# Mutating a nanobody against a TfoX N-terminal domain

The target was the TfoX N-terminal domain-containing protein from a Rhodospirillales bacterium.

Target sequence: MAGTHVADLQSLISRMAPKMGDGVRLECKRFFSGAAAYADGRIFMTLTPAGLALKLPEHGRATLMAAGGRPLRYFPNAPVKKEYVLCPSELGDEALAHWIALSVTFVQRKP

Starting nanobody, numbered sequentially along its chain: QVQLQESGGGLVQPGGSLRLSCAASGSSFRLDYSGWYRQTPGNQRELVATIDPEGDTDYADSLKGRFTISRENAENTVYLQMNSLKPEDTAIYYCKYHNGESVDSDNIYWGQGTQVTVSS

Backbone model:
Amino acid sequence: MAGTHVADLQSLISRMAPKMGDGVRLECKRFFSGAAAYADGRIFMTLTPAGLALKLPEHGRATLMAAGGRPLRYFPNAPVKKEYVLCPSELGDEALAHWIALSVTFVQRKP
Amino acid sequence: QVQLQESGGGLVQPGGSLRLSCAASGSSFRLDYSGWYRQTPGNQRELVATIDPEGDTDYADSLKGRFTISRENAENTVYLQMNSLKPEDTAIYYCKYHNGESVDSDNIYWGQGTQVTVSS
């Protein structure tokens, strides 16, 4: 299960990567029940049985929630992961690339 | 296979401090999602604190500021620092571990519990 998530997330990153600039090192690794993507060692995106989720600044989270995103819990009754939003399943590739780029920028500028 | 060893409980006076430890052991085991719960007789276990795979913490609202959860990944150990203890904190404290490596619900583990008694 986690190995499938790693392969799927790696494929997604490869397909979406062109928007993120040459100076960013992207990695995909096993993470809890699935996989996570890291930009220069900083986690920004997870793919787990809960779905595809992005770390985003507060305004980005509000916008994506209004567009059908949902709060992230890694399992039933887990605490909400406040900096993440589960992406709507129907996002097109260009919209998703936009959100991924915003997520990478967000985590790279965190203290 | 996976074993959780709790320590650090005991009798303490009001206003005192205790540090609980929960060490996990077992080959190929990772301490991904950990927490502390407490229970008084006749009641369900209640959440005290959690620490997730990213190191983010969450606390029961009434305990924030007095209790601190932390984790040492190199030692597969999670800690609960309890300060300014009150008689209301008297309970059995359990550590909980949730392994995300499997979709099977049997990957939730509980420690045996350690008694904390706050009394003059």

All structures and binding outcomes here were predicted by computer, not measured.

## Trial 1: G100->A and E101->Y

In the binder's CDR3, G100 shared a backbone hydrogen bond with target S33, and E101 formed a salt bridge with target R30. The predicted interface after these mutations was far less stable. No reliable pose emerged, perhaps because both interactions were disturbed at once.

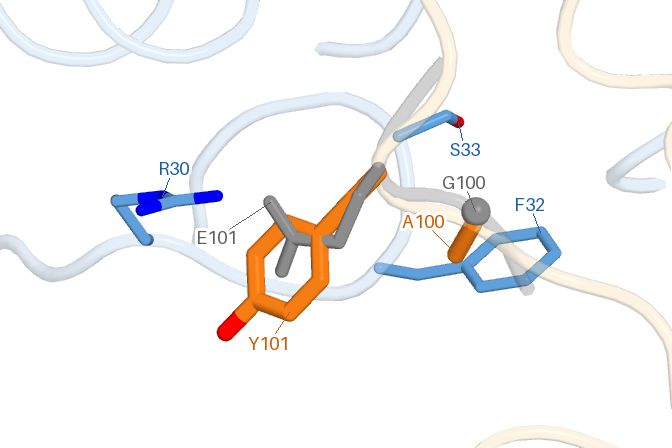
G100->A and E101->Y overlaid on the earlier pose near target R30, F32 and S33, with old side chains gray, new ones orange and target residues blue. The close-ups each come from a single predicted structure, whose polar contacts are dashed; the text counts only contacts that most of the models share.

## Trial 2: R30->Y and E101->A

The binder's R30, in CDR1, lay near the target's like-charged R30, which was also E101's partner. The predicted effect was a probable impairment. The pose was uncertain, and losing the salt bridge may have outweighed any relief from repulsion.

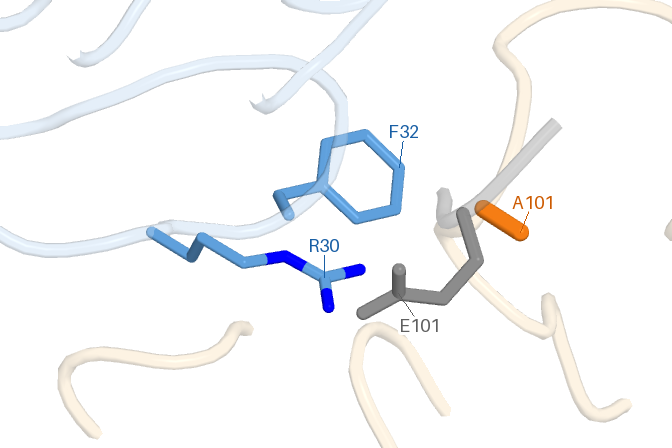
E101->A overlaid on the earlier pose near target R30 and F32.

## Trial 3: G100->L and E101->D

These mutations again replaced the partners of target S33 and R30. If tested, this variant would be expected to fall far behind the starting design. It had no dependable pose, so keeping the negative charge was apparently not enough with a shorter side chain and leucine next door.

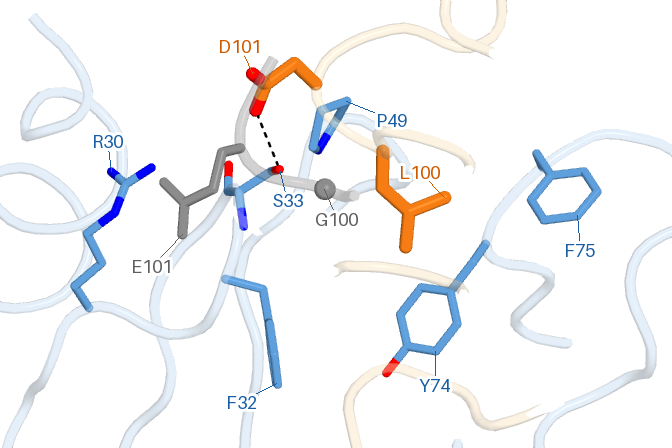
G100->L and E101->D near target R30, F32 and S33.

## Trial 4: D58->Y and H98->Y

D58 in CDR2 rested against target P79, and H98 in CDR3 against target F75. Predicted affinity stood above that of the starting design, and both mutations were kept. The tyrosines held the same partners, while binder Y33 and P53 gained contact with target Y74. Broad aromatic rings probably suited these nonpolar surfaces.

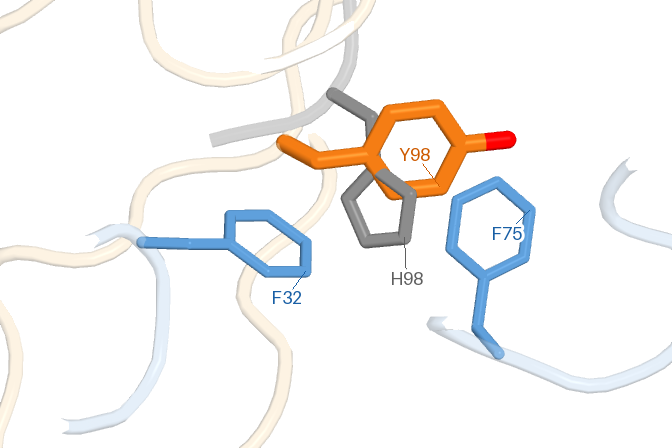
H98->Y beside target F32 and F75.

## Trial 5: R30->I and Y33->G

In CDR1, R30 now had no steady partner, while Y33 lay against target F32, Y74 and F75. This variant looked like an improvement in the prediction and was carried forward.

The pose shifted. I30 settled against target F32 and S33, G33 only grazed F75, and binder D32 gained hydrogen bonds to S33. Binder E54 lost its contacts with target K55, Y74 and Y84. Removing the large ring may have let CDR1 reseat, though the isoleucine could also have contributed.

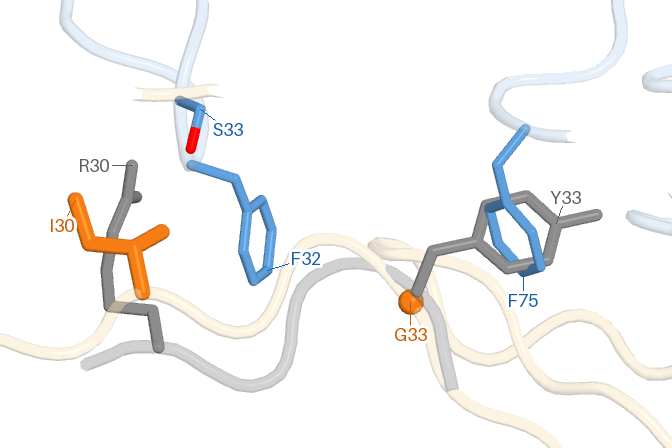
R30->I and Y33->G near target F32, S33 and F75, with the old binder overlaid on the new pose.

## Trial 6: G100->S and E101->Y

In the shifted pose, G100 only brushed target S33 and P49, and E101 brushed M1 and S33. The modelled interface was less stable than that of the best design so far. S100 pressed against P49, but Y101 scarcely reached S33, so the added ring seemed to find little to grip.

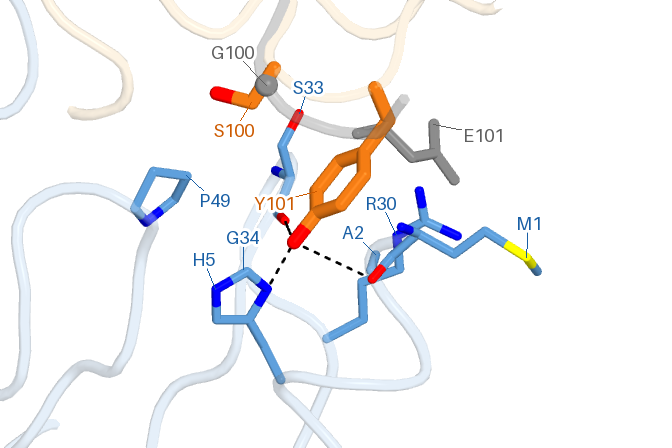
G100->S and E101->Y near target R30, S33 and P49.

## Trial 7: E101->Y and S102->G

E101 still made only glancing contacts, and its neighbor S102 just reached target M1. The prediction was a probable improvement, and both mutations were kept.

Y101 now hydrogen-bonded to the backbone of target F31 and lay against S33, T48, P49 and Y74, while G102 had no steady partner. Since the same tyrosine had fared differently in trial 6, flanking glycines may have given the loop freedom to seat it.

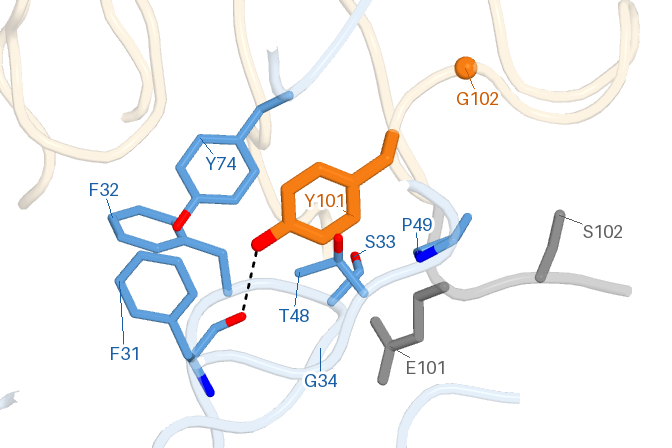
E101->Y and S102->G near target F31, S33, T48, P49 and Y74, with the old binder overlaid on the new pose.

## Trial 8: T57->I and G100->R

T57 in CDR2 grazed target P79, and G100 grazed S33 and P49. This variant would be expected to test level with the best design so far, and it was not kept. Both new side chains stayed peripheral, with R100 also brushing target M1. Position 100 apparently did not strictly need glycine in this setting.

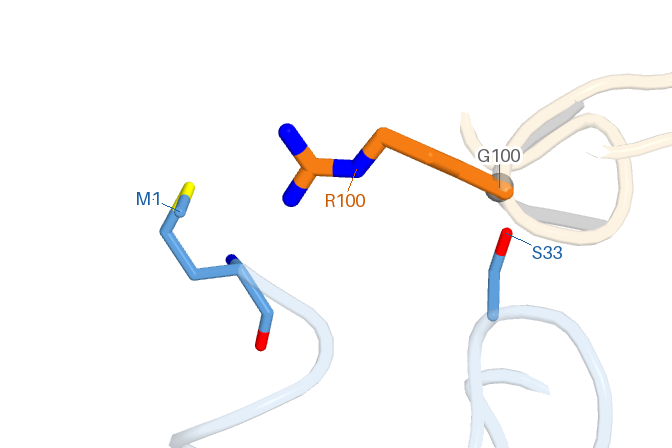
G100->R near target M1 and S33.

## Trial 9: Y58->F and Y101->D

Y58 covered target P79, and Y101 occupied the patch around T48 and P49. Predicted affinity stood about level with the best design so far, which stayed unchanged.

F58 still covered P79, suggesting the hydroxyl was dispensable. D101 retained only P49, but new contacts may have compensated: binder D52 reached target Y74, E54 hydrogen-bonded to Y84, and N99 to S33.

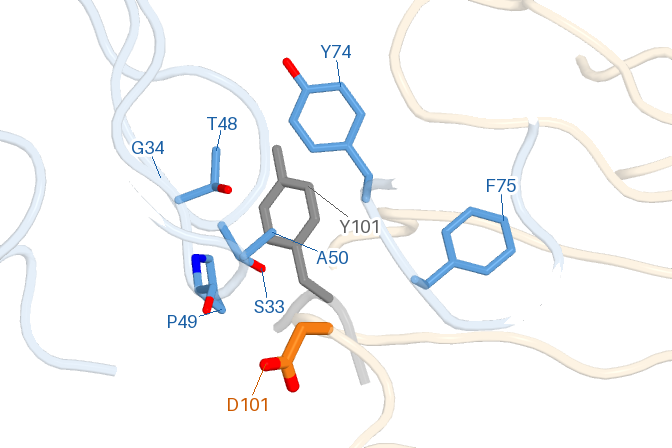
Y101->D near target S33, T48, P49 and Y74.

## Trial 10: D32->A and Y98->R

D32 hydrogen-bonded to the side chain and backbone of target S33. Y98 lay against target F75 and P76, bonding to the latter's backbone. In the prediction, this pair looked like a step backward.

A32 barely reached target F32, and R98 met F32 and F75 without the P76 bond. Binder I30 lost its packing, and Y101 its bond to target F31. Losing polar anchors in both loops probably loosened the fit.

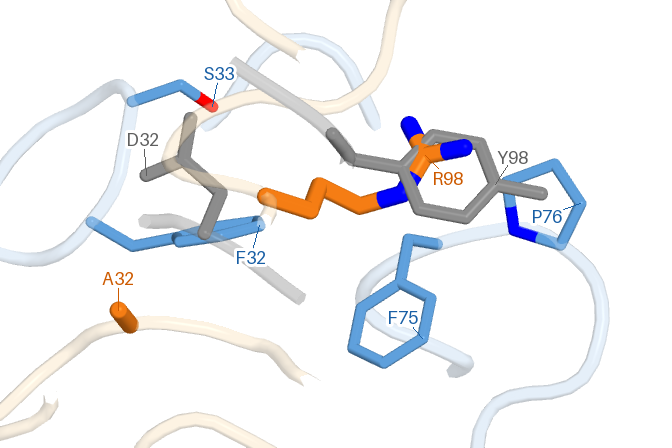
D32->A and Y98->R near target F32, S33, F75 and P76.

## Trial 11: P53->I and Y101->D

P53 in CDR2 nestled against target F31, F32 and Y74, while Y101 held the T48 and P49 patch. The predicted interface was far less stable.

I53 kept proline's partners, D101 kept only P49, and binder Y98 lost hold of target P76. Because Y101->D had been tolerated in trial 9, suspicion fell on losing proline's rigidity, though P53->I was never tried alone.

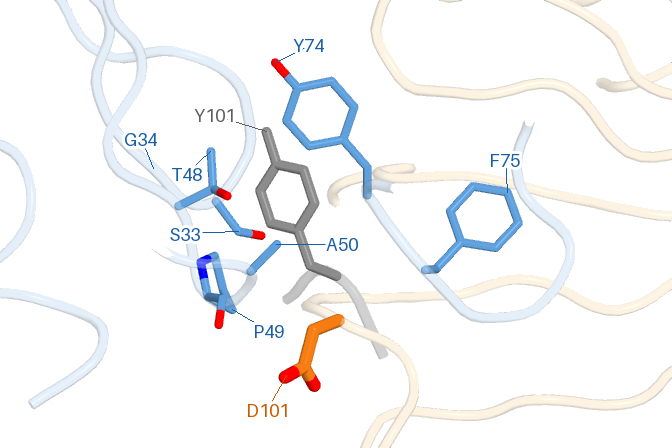
Y101->D near target T48, P49, Y74 and F75.

## Trial 12: I51->V and N99->L

I51 in CDR2 and N99 in CDR3 only skimmed target F75 and S33, respectively. The computed result was a probable improvement, and both were carried forward. V51 still skimmed F75, L99 had no steady partner, and binder I30 and Y98 each lost some packing. The contacts did not explain the gain.

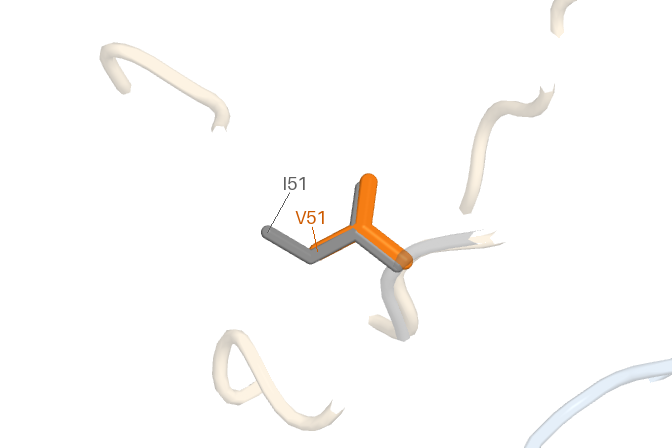
I51->V, with no target residue close enough to be drawn.

## Trial 13: I30->Y and E54->W

I30 touched target F32, while E54 in CDR2 touched F31 and formed a salt bridge with K81. If tested, this variant would be expected to finish far behind the best design so far.

Y30 reached target R30, F32 and S33. W54 spread over F31, I43, T46, Y74, K81 and Y84, with a hydrogen bond to Y74. The added contact may not have repaid the lost salt bridge or the cost of fitting bulky rings.

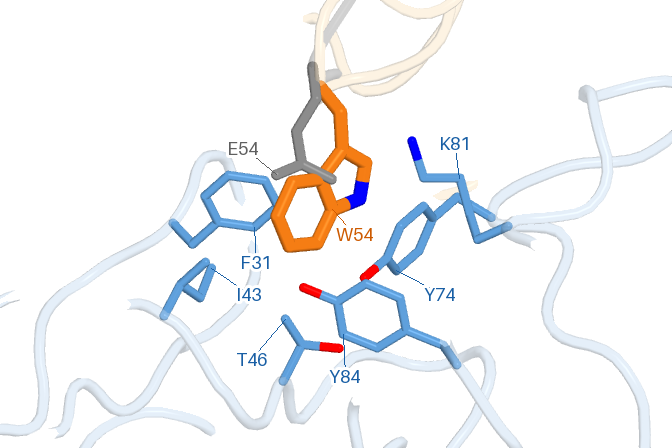
E54->W among target F31, I43, T46, Y74, K81 and Y84.

## Trial 14: Y58->R and Y101->I

Y58 rested on target P79, and Y101 bonded to the F31 backbone from its packing site. Predicted affinity fell below that of the best design so far.

R58 lay along target N77, A78 and P79 and bonded to the N77 backbone, but came near the positively charged R73. I101 kept T48, P49 and Y74 while losing F31 and S33. Repulsion at 58 was a plausible cause, although the mutations were not separated.

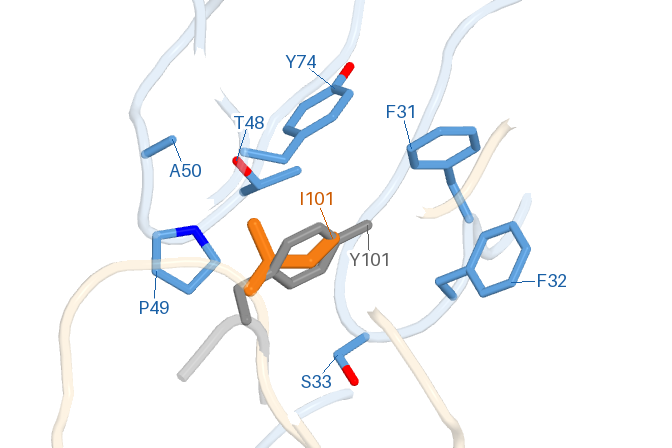
Y101->I near target F31, S33, T48, P49 and Y74.

## Trial 15: G33->Q and Y98->F

G33 hardly touched target F75, whereas Y98 packed against it and bonded to the P76 backbone. The modelled variant looked like a large step backward.

The binder adopted a different pose, with Q33 on target F32 and F98 on target R30. Filling the space at 33, or removing the hydroxyl at 98, could have undone the earlier arrangement.

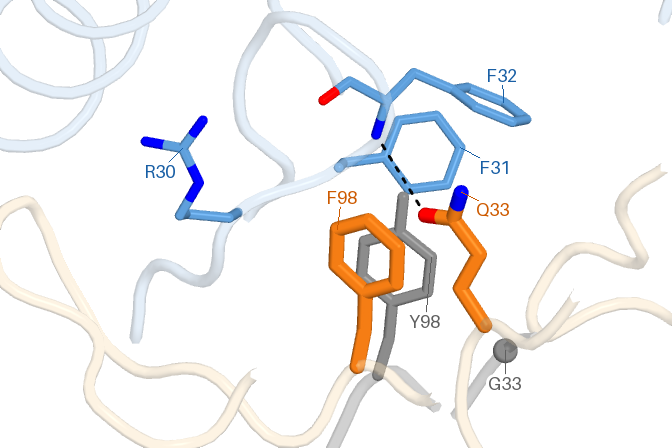
G33->Q and Y98->F near target R30, F31 and F32, with the old binder overlaid on the new pose.

## Trial 16: D32->Y and D56->E

D32 anchored CDR1 to target S33, while D56 in CDR2 touched P79 and paired with K81. The predicted interface was far less stable, with no trustworthy pose. Tyrosine probably could not reproduce aspartate's compact hydrogen bonding, and the longer glutamate may have misplaced its charge.

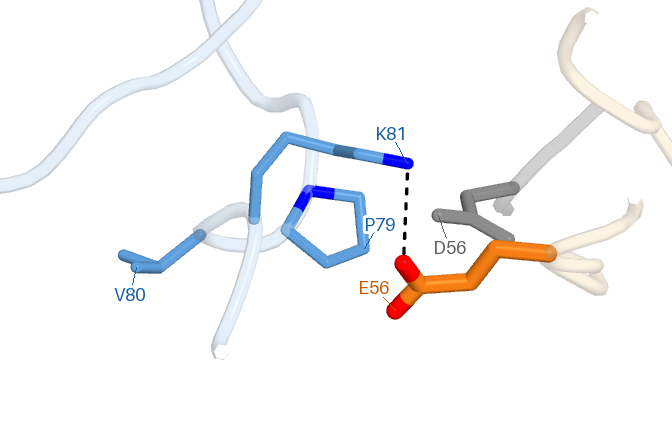
D56->E near target P79, V80 and K81.

## The best design

The design from trial 12 was best overall, with a confidently modelled interface and far better predicted binding than the start. It carried R30->I, Y33->G, I51->V, D58->Y, H98->Y, N99->L, E101->Y and S102->G.

Its sequence: QVQLQESGGGLVQPGGSLRLSCAASGSSFILDGSGWYRQTPGNQRELVATVDPEGDTYYADSLKGRFTISRENAENTVYLQMNSLKPEDTAIYYCKYYLGYGVDSDNIYWGQGTQVTVSS

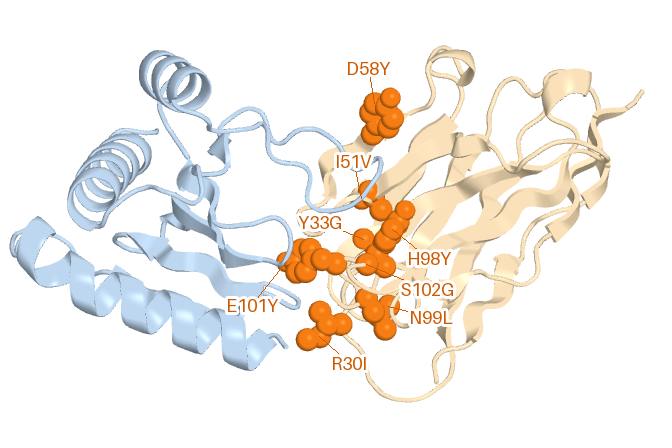
The whole final complex, with the target pale blue, the binder pale orange and side chains that differ from the start as orange spheres.

## What this target wants

The predictions favored nonpolar packing secured by well-placed polar groups, though paired mutations left individual contributions uncertain. In CDR1, they favored I30 against target F32, D32 bonding to S33, and glycine at 33. In CDR2, they favored rigid P53 against target F32 and Y74, the acids D52, E54 and D56 around K81, and an aromatic ring at 58 over P79. Binder T50 and the framework residues Y37 and L47 held target N77, but were never varied.

In CDR3, the favored arrangement was Y98 on target F75, bonding to the P76 backbone, with V103 on P49. Y101, flanked by glycines, covered target S33, T48, P49 and Y74, although aspartate was tolerated there in one pairing.

The predictions argued against replacing D32, P53 or Y98, placing arginine at 58 near target R73, or trading the charge at 54 for bulk. More contact alone did not reliably improve predicted binding.